Substitutions at the interface of a nanobody designed against a BrnT family toxin

The starting design was a 114-residue nanobody (VHH), modelled with its CDR1 and CDR2 loops along an exposed strand of a BrnT family toxin from Acidobacteriota. All structures and binding outcomes described here came from computational prediction, and none was measured experimentally. Residues are numbered sequentially along each chain, not by an antibody scheme.

Target sequence, possibly one domain of the protein: MKFEWDATNVSHIARHKVTPDEAEQALRNDPFDLCYEMVGGEERWTSIGHADNLRVLLLVWTLRGEEVVRVVTARGASKTAGRVYLREKGFGL

Starting nanobody: QVQLVETGGGLVQPGGSLRLSCTASGFSSSHKAMTWYRQAPGKQRELVAVINGMLGTPNYTDSVRGRFTISRDNTKNMVYLQMNSLKPEDTAVYYCNVPRVGSWGQGTQVTVSS

This is the structural model for those sequences.
Amino acid sequence: MKFEWDATNVSHIARHKVTPDEAEQALRNDPFDLCYEMVGGEERWTSIGHADNLRVLLLVWTLRGEEVVRVVTARGASKTAGRVYLREKGFGL
Amino acid sequence: QVQLVETGGGLVQPGGSLRLSCTASGFSSSHKAMTWYRQAPGKQRELVAVINGMLGTPNYTDSVRGRFTISRDNTKNMVYLQMNSLKPEDTAVYYCNVPRVGSWGQGTQVTVSS
């Protein structure tokens, strides 16, 4: 899984105190896919996943070609959504 | 290793029906979105249908809405595309895919003869 990062999306997720490393980890740690939509001709996917330190993130991403993921936005999941996610992953929270 | 195998294609008359199947192996699909794409000769691959991972909510491109139905069976790791009221413009190779995860399979040919 490859990622596209530039100054735009790095700075956008930094507004929510999310780093590229955390976003990449969350999408590599077998995330749950929540919804799909077409926005201005671009496919957008919403997923919930966890960073390696178990921080739970909500991510909106798109594909560039077949293999490259571009994170459109990312932020900390709500307390309720994070708790449900961790329970479903088997972390017992 | 991740594998996706499409079956169920064939030759059908306009107005006919086909049911496509996608078998996923090498991963659990239960929380992942599953998609159907199609590619006609000389055209770009286009999305046909999506079934979301958590709630199983379907989404369709406008040209197939009301005619095609996506569904899944998580116990068999399978996804289906029921295609009704087929038209010549539905002629294409159909592929299933899991975004971020899977490679593309060989696809299954659907031919709607006019």

The nanobody's His31, Ala33, Gly53 and Met54 made backbone hydrogen bonds with target Asp33. Around them, His31 and Met54 lay against target Phe32, Asn52 against target Leu34 and Cys35, and Leu47, Val50 and Asn59 against target Tyr36. Target Trp45 was covered by the nanobody's Ala33, Thr35, Val50 and Pro99, while Pro99 and Arg100 of CDR3 reached target Trp61. Salt bridges joined Lys32 to target Asp30, Arg100 to target Asp33, and framework Arg45 to target Glu66. Each variant was made from, and compared with, the incumbent, meaning the best design up to that point.

K32R + G56D left computed binding essentially unchanged. Arg32 kept the salt bridge that lysine had made with target Asp30, as expected for an exchange of positive side chains. Position 56 had no lasting target contact as either glycine or aspartate. Asn52 lost its hydrogen bond to the backbone of target Tyr36. The starting design remained the incumbent.

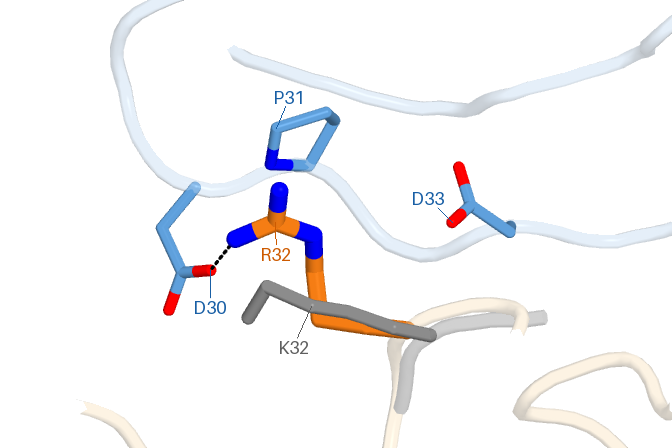
K32R near target Asp30, Pro31 and Asp33, with the old side chain in gray, the new one in orange and target residues in blue. Each close-up shows one of several predicted models, with close polar atoms joined by dashes; the text counts only contacts that most of the models share.

H31Y + P99L was computed to be unfavorable and was not kept. Tyr31 preserved the histidine's contact with target Phe32 and its backbone bond to target Asp33, and added a hydrogen bond to target Glu88. Leu99 touched target Trp45 and Trp61, as proline had. The contacts did not explain the loss, although replacing proline may have loosened CDR3.

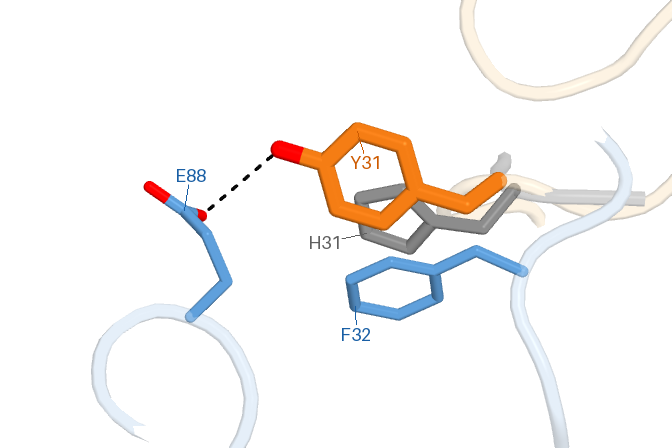
H31Y with target Phe32 and Glu88.

With V50I + P99Y, computed binding went down sharply. Ile50 retained valine's contacts with target Tyr36 and Trp45, but Tyr99 met only target Trp61. Thr35 also left target Trp45, and Arg100 left target Met1. A large ring may have fitted poorly where the compact proline had touched both tryptophans. The variant was discarded.

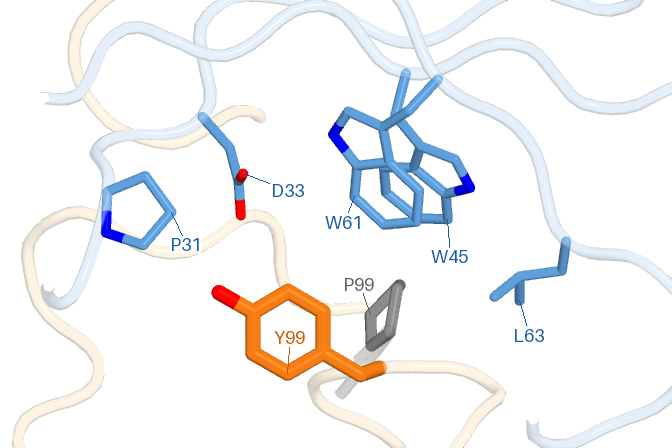
P99Y with target Trp45, Trp61 and Leu63.

K32R + V50I + N52M gave a predicted gain and became the incumbent. Arg32 now bridged target Asp33 as well as Asp30 and rested against target Pro31. Ile50 kept valine's partners. Met52 gave up the asparagine's hydrogen bond but spread across target Asp33, Leu34, Cys35 and Trp45. Thr35 and Leu47 lost their aromatic contacts, and Met54 its backbone bond. Broader charge pairing and nonpolar coverage plausibly outweighed these losses, though no substitution could be credited alone. The presence of Ile50 here also suggested that Tyr99 had been the problem in the preceding variant.

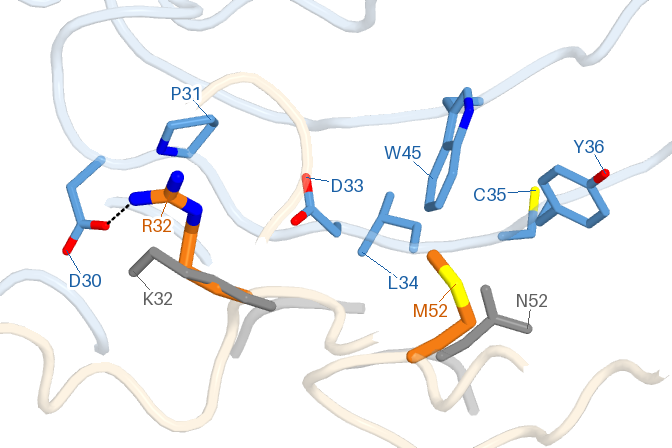
N52M and K32R with target Asp30, Pro31, Asp33, Leu34, Cys35 and Trp45.

R32H + M52T was predicted to be tolerated, without displacing the incumbent. His32 lost the arginine's salt bridges and only grazed that part of the target. The shorter Thr52 held target Leu34 and Cys35 but no longer reached Asp33 or Trp45. Meanwhile, Thr35 returned to target Trp45 and Pro99 to target Trp61, which may have compensated.

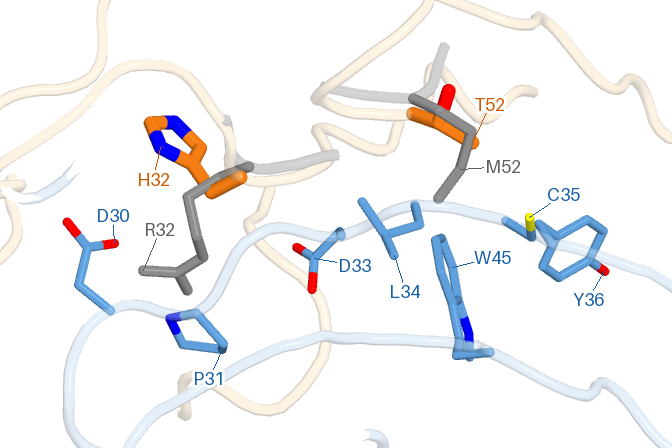
M52T and R32H with target Asp30, Asp33, Leu34 and Cys35.

R32E + R100K resulted in a predicted loss and was set aside. Glu32 still touched target Pro31, but placed a negative charge beside target Asp30 and Asp33, where arginine had formed salt bridges. Lys100 kept the bridge to target Asp33 and the contacts with target Met1, Trp61 and Val69, adding Leu27 and Pro31. Repulsion at position 32 was a plausible contributor.

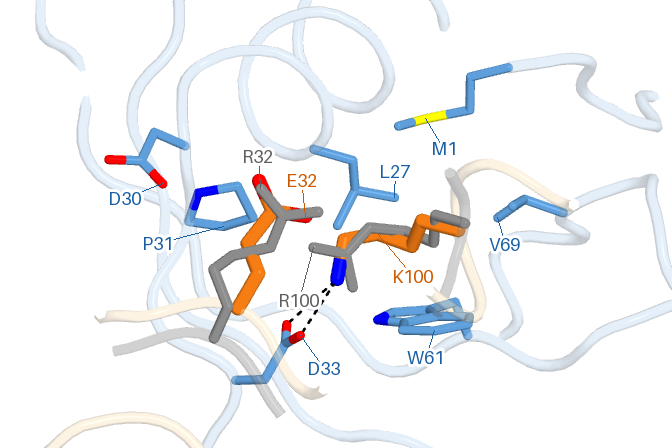
R100K and R32E with target Met1, Asp30, Asp33 and Trp61.

Computed binding held steady with R32K + R100L, and the incumbent stayed. Lys32 made a hydrogen bond to the backbone of target Pro31 in place of the salt bridges. Leu100 touched target Met1 and Trp61 but could not pair with Asp33. Thr35, Leu47 and Pro99 regained contacts with target aromatic rings. The salt bridges of both positions thus seemed dispensable when nonpolar contact improved elsewhere.

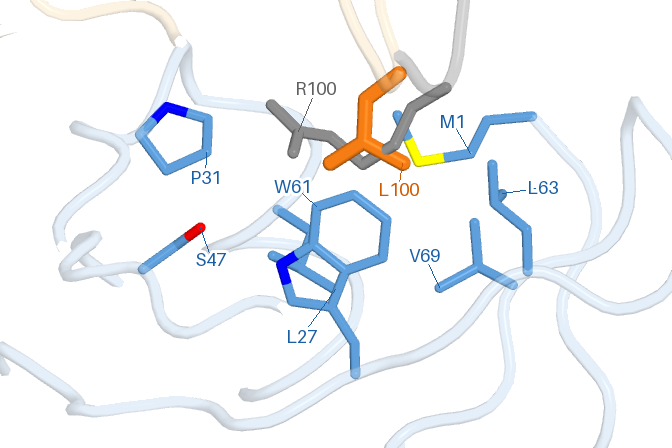
R100L with target Met1, Trp61 and Val69.

R32H + R100K was predicted to be damaging and was not adopted. His32 offered a hydrogen bond to target Asp30 instead of the arginine's salt bridges. Lys100 again paired with target Asp33 and lay against target Met1, Leu27, Trp61 and Val69. Both variants carrying Lys100 had now lost ground despite its preserved contacts, so the lysine may have been a liability, although position 32 changed each time.

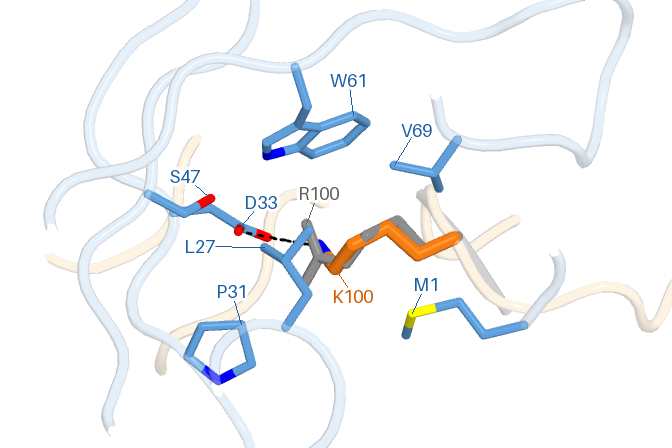
R100K with target Met1, Leu27, Asp33, Trp61 and Val69.

A large predicted loss followed R32Y + G53A, which was rejected. Tyr32 made only glancing contact with target Asp30 and Asp33 and formed no salt bridge. Ala53 lay against target Asp33 and made a backbone hydrogen bond with it, where glycine had scarcely made contact in the incumbent. Since His32 had shed the same bridges harmlessly in one variant, tyrosine's bulk or the added methyl at position 53 may have mattered more than charge.

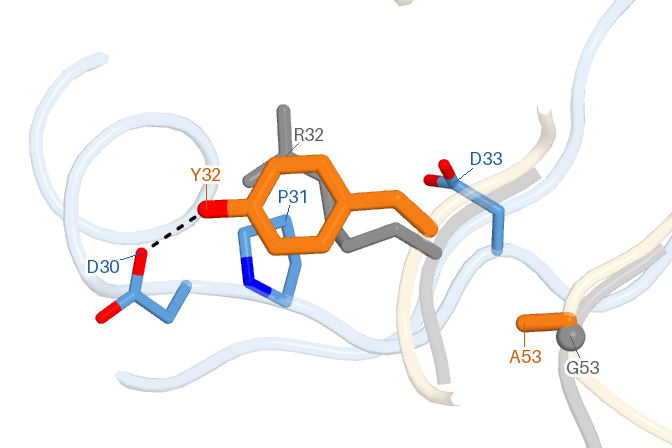
R32Y and G53A with target Asp30, Pro31 and Asp33.

A33L + G53Y + N59R was computed to be strongly unfavorable. Leu33 touched target Asp33 and Cys35 but lost alanine's backbone hydrogen bond and its contact with target Trp45. Tyr53 reached target Phe32, and Arg59 exchanged contact with target Tyr36 for a hydrogen bond to its backbone. Arg32 and Met52 also lost interactions with target Asp33, and Ile50 left target Trp45. The larger residues probably disturbed the close fit along the strand, and none was kept.

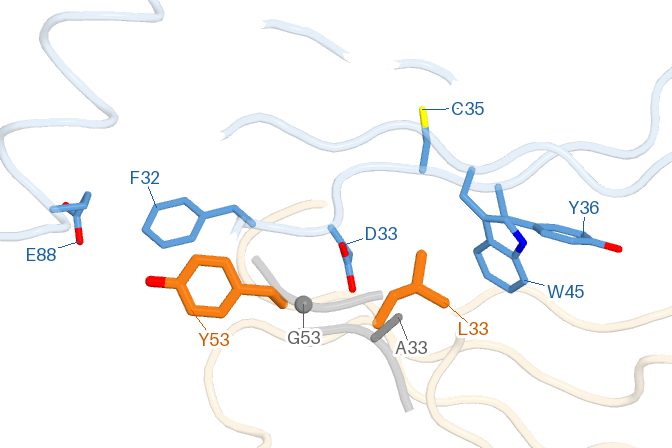
A33L and G53Y with target Phe32, Asp33, Cys35 and Trp45.

M52T + G53S + M54L lowered computed binding and was dropped. Thr52 again covered only target Leu34 and Cys35. Ser53 hydrogen-bonded to the backbone of target Asp33, and Leu54 added target Leu34 to methionine's contact with Phe32. Further hydrogen bonds appeared between His31 and target Asp30 and between Trp104 and target Glu66. These mostly richer contacts did not account for the decline.

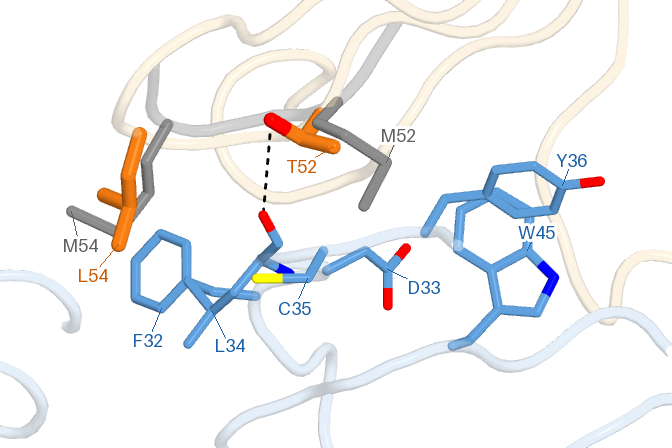
M52T and M54L with target Phe32, Leu34, Cys35 and Trp45.

Computed binding went up with S28T + M52T, which became the incumbent. Position 28 made no consistent target contact before or after. Thr52 kept target Leu34 and Cys35 while releasing Asp33 and Trp45, and Thr35 regained target Trp45. The smaller residue may have let its neighbors settle against the strand, but an indirect effect of Thr28 could not be excluded. The nanobody now carried Thr28, Arg32, Ile50 and Thr52.

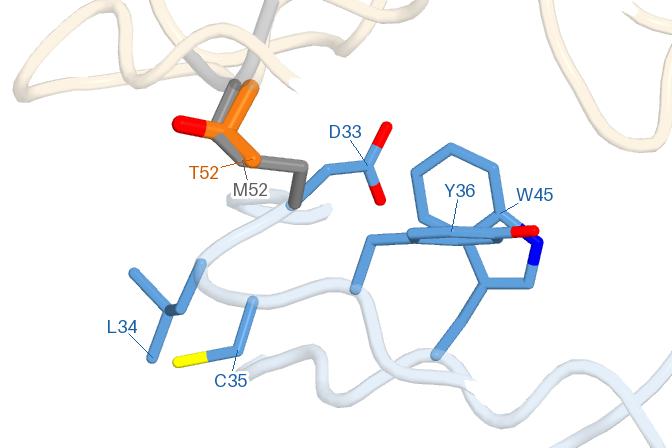
M52T with target Asp33, Leu34, Cys35 and Trp45.

G53T + R100G made no appreciable difference to computed binding and was not carried forward. Thr53 maintained the backbone bond that glycine made with target Asp33 in this incumbent. Gly100 gave up the arginine's salt bridge and nearly all its contact with target Met1, Leu27, Trp61 and Val69. Thr28 gained a hydrogen bond to target Asp30, and Pro99 contact with target Trp61. Evidently, a long side chain at position 100 was not essential in the model, and position 53 could accept some side chains.

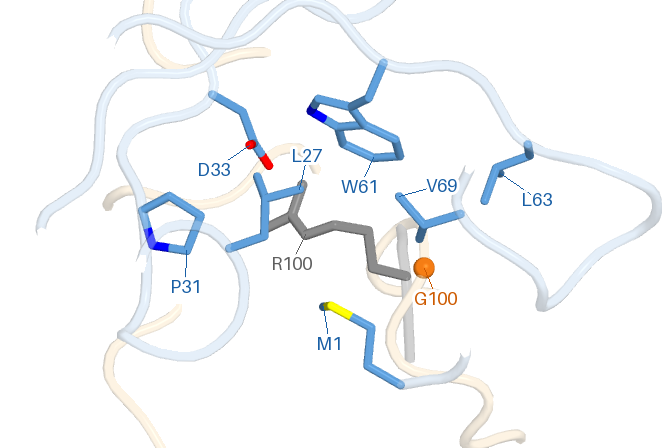
R100G with target Met1, Leu27, Asp33, Trp61 and Val69.

I50V + M54Y was predicted to be neutral, leaving the incumbent in place. Val50 touched target Tyr36 and Trp45 just as isoleucine had. Tyr54 preserved methionine's contacts with target Phe32 and Leu34 and extended to target Glu88. That extra reach brought no net benefit in this pairing.

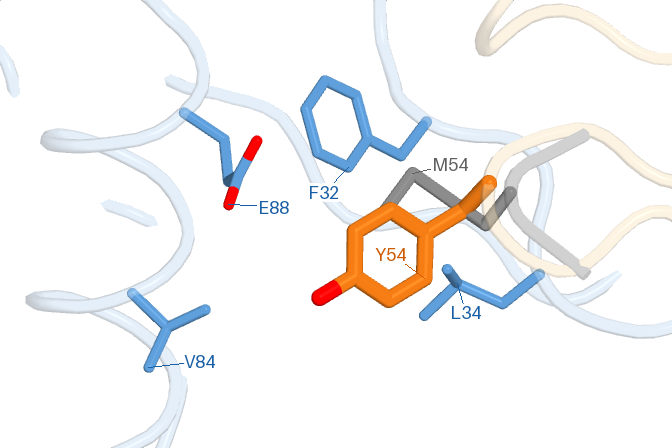
M54Y with target Phe32, Leu34 and Glu88.

G53Y + N59D was predicted to be severely damaging and was discarded. Tyr53 kept the backbone bond to target Asp33 and lay against target Phe32, which Met54 no longer touched. Asp59 nearly lost the contact that asparagine had made with target Tyr36. The tyrosine may have displaced its neighbor, and an added negative charge may have suited this acidic surface poorly. Both Tyr53 variants also altered position 59, so the effects could not be separated.

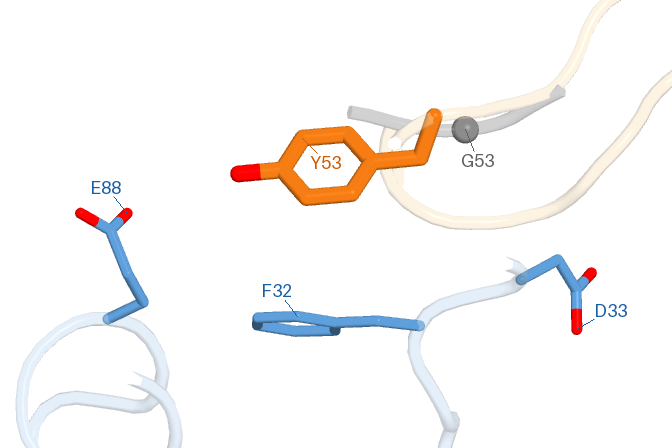
G53Y with target Phe32, Asp33 and Glu88.

For A33N + G102R, computed binding fell steeply, and the incumbent stood. Asn33 retained alanine's backbone bond and its contacts with target Asp33 and Trp45, while Arg102 reached target Glu67, which glycine had only brushed. However, Arg32 lost target Pro31 and its bridge to Asp33, and Thr52 lost target Leu34. A larger polar residue may have crowded the central site, or removing glycine may have strained CDR3.

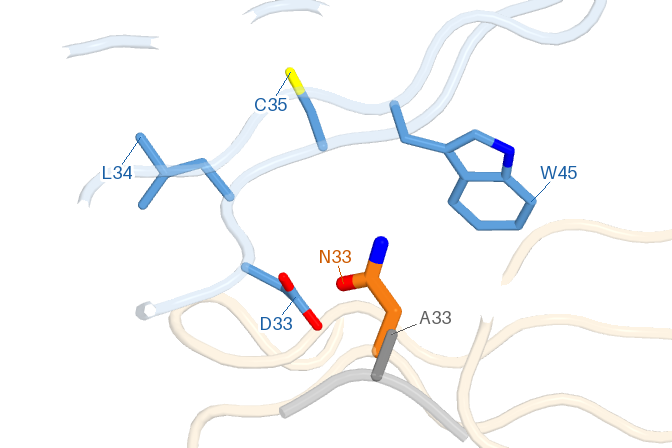
A33N with target Asp33, Leu34, Cys35 and Trp45.

R32H + I50V + G102R produced a large predicted loss and was not retained. His32 again forfeited the salt bridges to target Asp30 and Asp33, and Val50 kept its aromatic partners. Arg102 made only marginal contact with target Glu66, in place of glycine's with Glu67. His32 and Val50 had each appeared in a tolerated variant, whereas both Arg102 variants fared badly, making that substitution the likeliest cause.

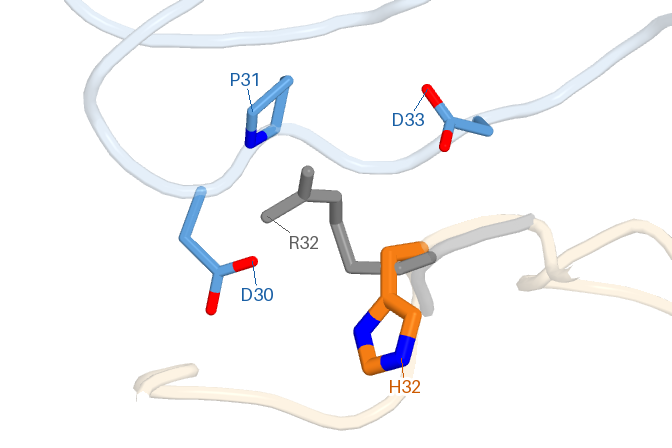
R32H with target Asp30, Pro31 and Asp33.

I50V + M54V was predicted to be advantageous and became the incumbent. Val50 still met target Tyr36 and Trp45, Val54 kept methionine's contacts with target Phe32 and Leu34, and Leu47 regained target Tyr36. This variant differed from the neutral I50V + M54Y only at position 54, so valine was favored there over tyrosine. A compact branched side chain may have covered the same nonpolar patch with less crowding.

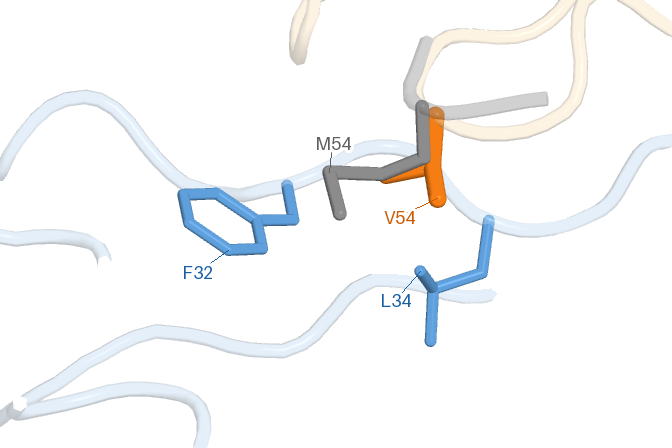
M54V with target Phe32 and Leu34.

This last incumbent was the best design overall, with a confidently predicted interface and computed binding far above that of the start. Its net substitutions were S28T + K32R + N52T + M54V, position 50 having returned to valine.

Final nanobody: QVQLVETGGGLVQPGGSLRLSCTASGFTSSHRAMTWYRQAPGKQRELVAVITGVLGTPNYTDSVRGRFTISRDNTKNMVYLQMNSLKPEDTAVYYCNVPRVGSWGQGTQVTVSS

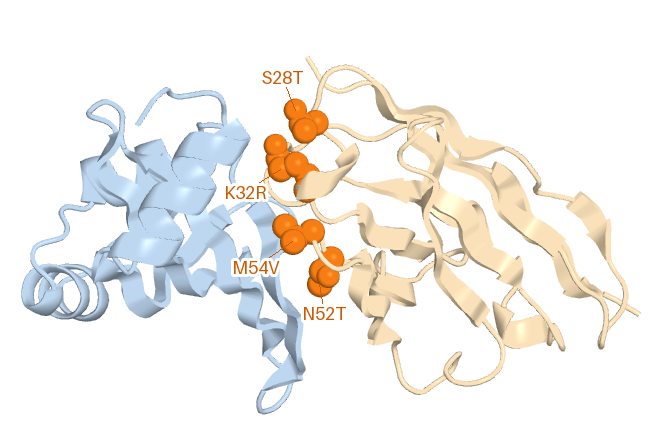
The whole final complex, with the target in pale blue, the nanobody in pale orange and side chains that differ from the start as orange spheres.

Taken together, the predictions favored a binder that hydrogen-bonded to target Asp33 through the backbone of positions 31, 33 and 53 and covered the nearby nonpolar surface with modest side chains. Ala33, Thr35, Val50 and Pro99 served target Trp45, while Leu47, Val50 and Asn59 served target Tyr36. Thr52 suited target Leu34 and Cys35, and Val54 suited target Phe32 and Leu34. Arginine at position 32 complemented target Asp30 and Asp33, though its salt bridges were not indispensable. Arg100 lay against target Met1, Leu27, Trp61 and Val69, but variants with leucine or glycine there were tolerated.

The predictions disfavored variants that enlarged Ala33, replaced Pro99, charged position 59, or introduced Glu32, Tyr32, Lys100 or Arg102. Glycine was the safest choice at position 53, where only threonine appeared in a tolerated variant. Because these substitutions came in combinations, the individual warnings remained inferences. Overall, the predictions favored a close fit along the target strand over extra bulk or additional hydrogen bonds.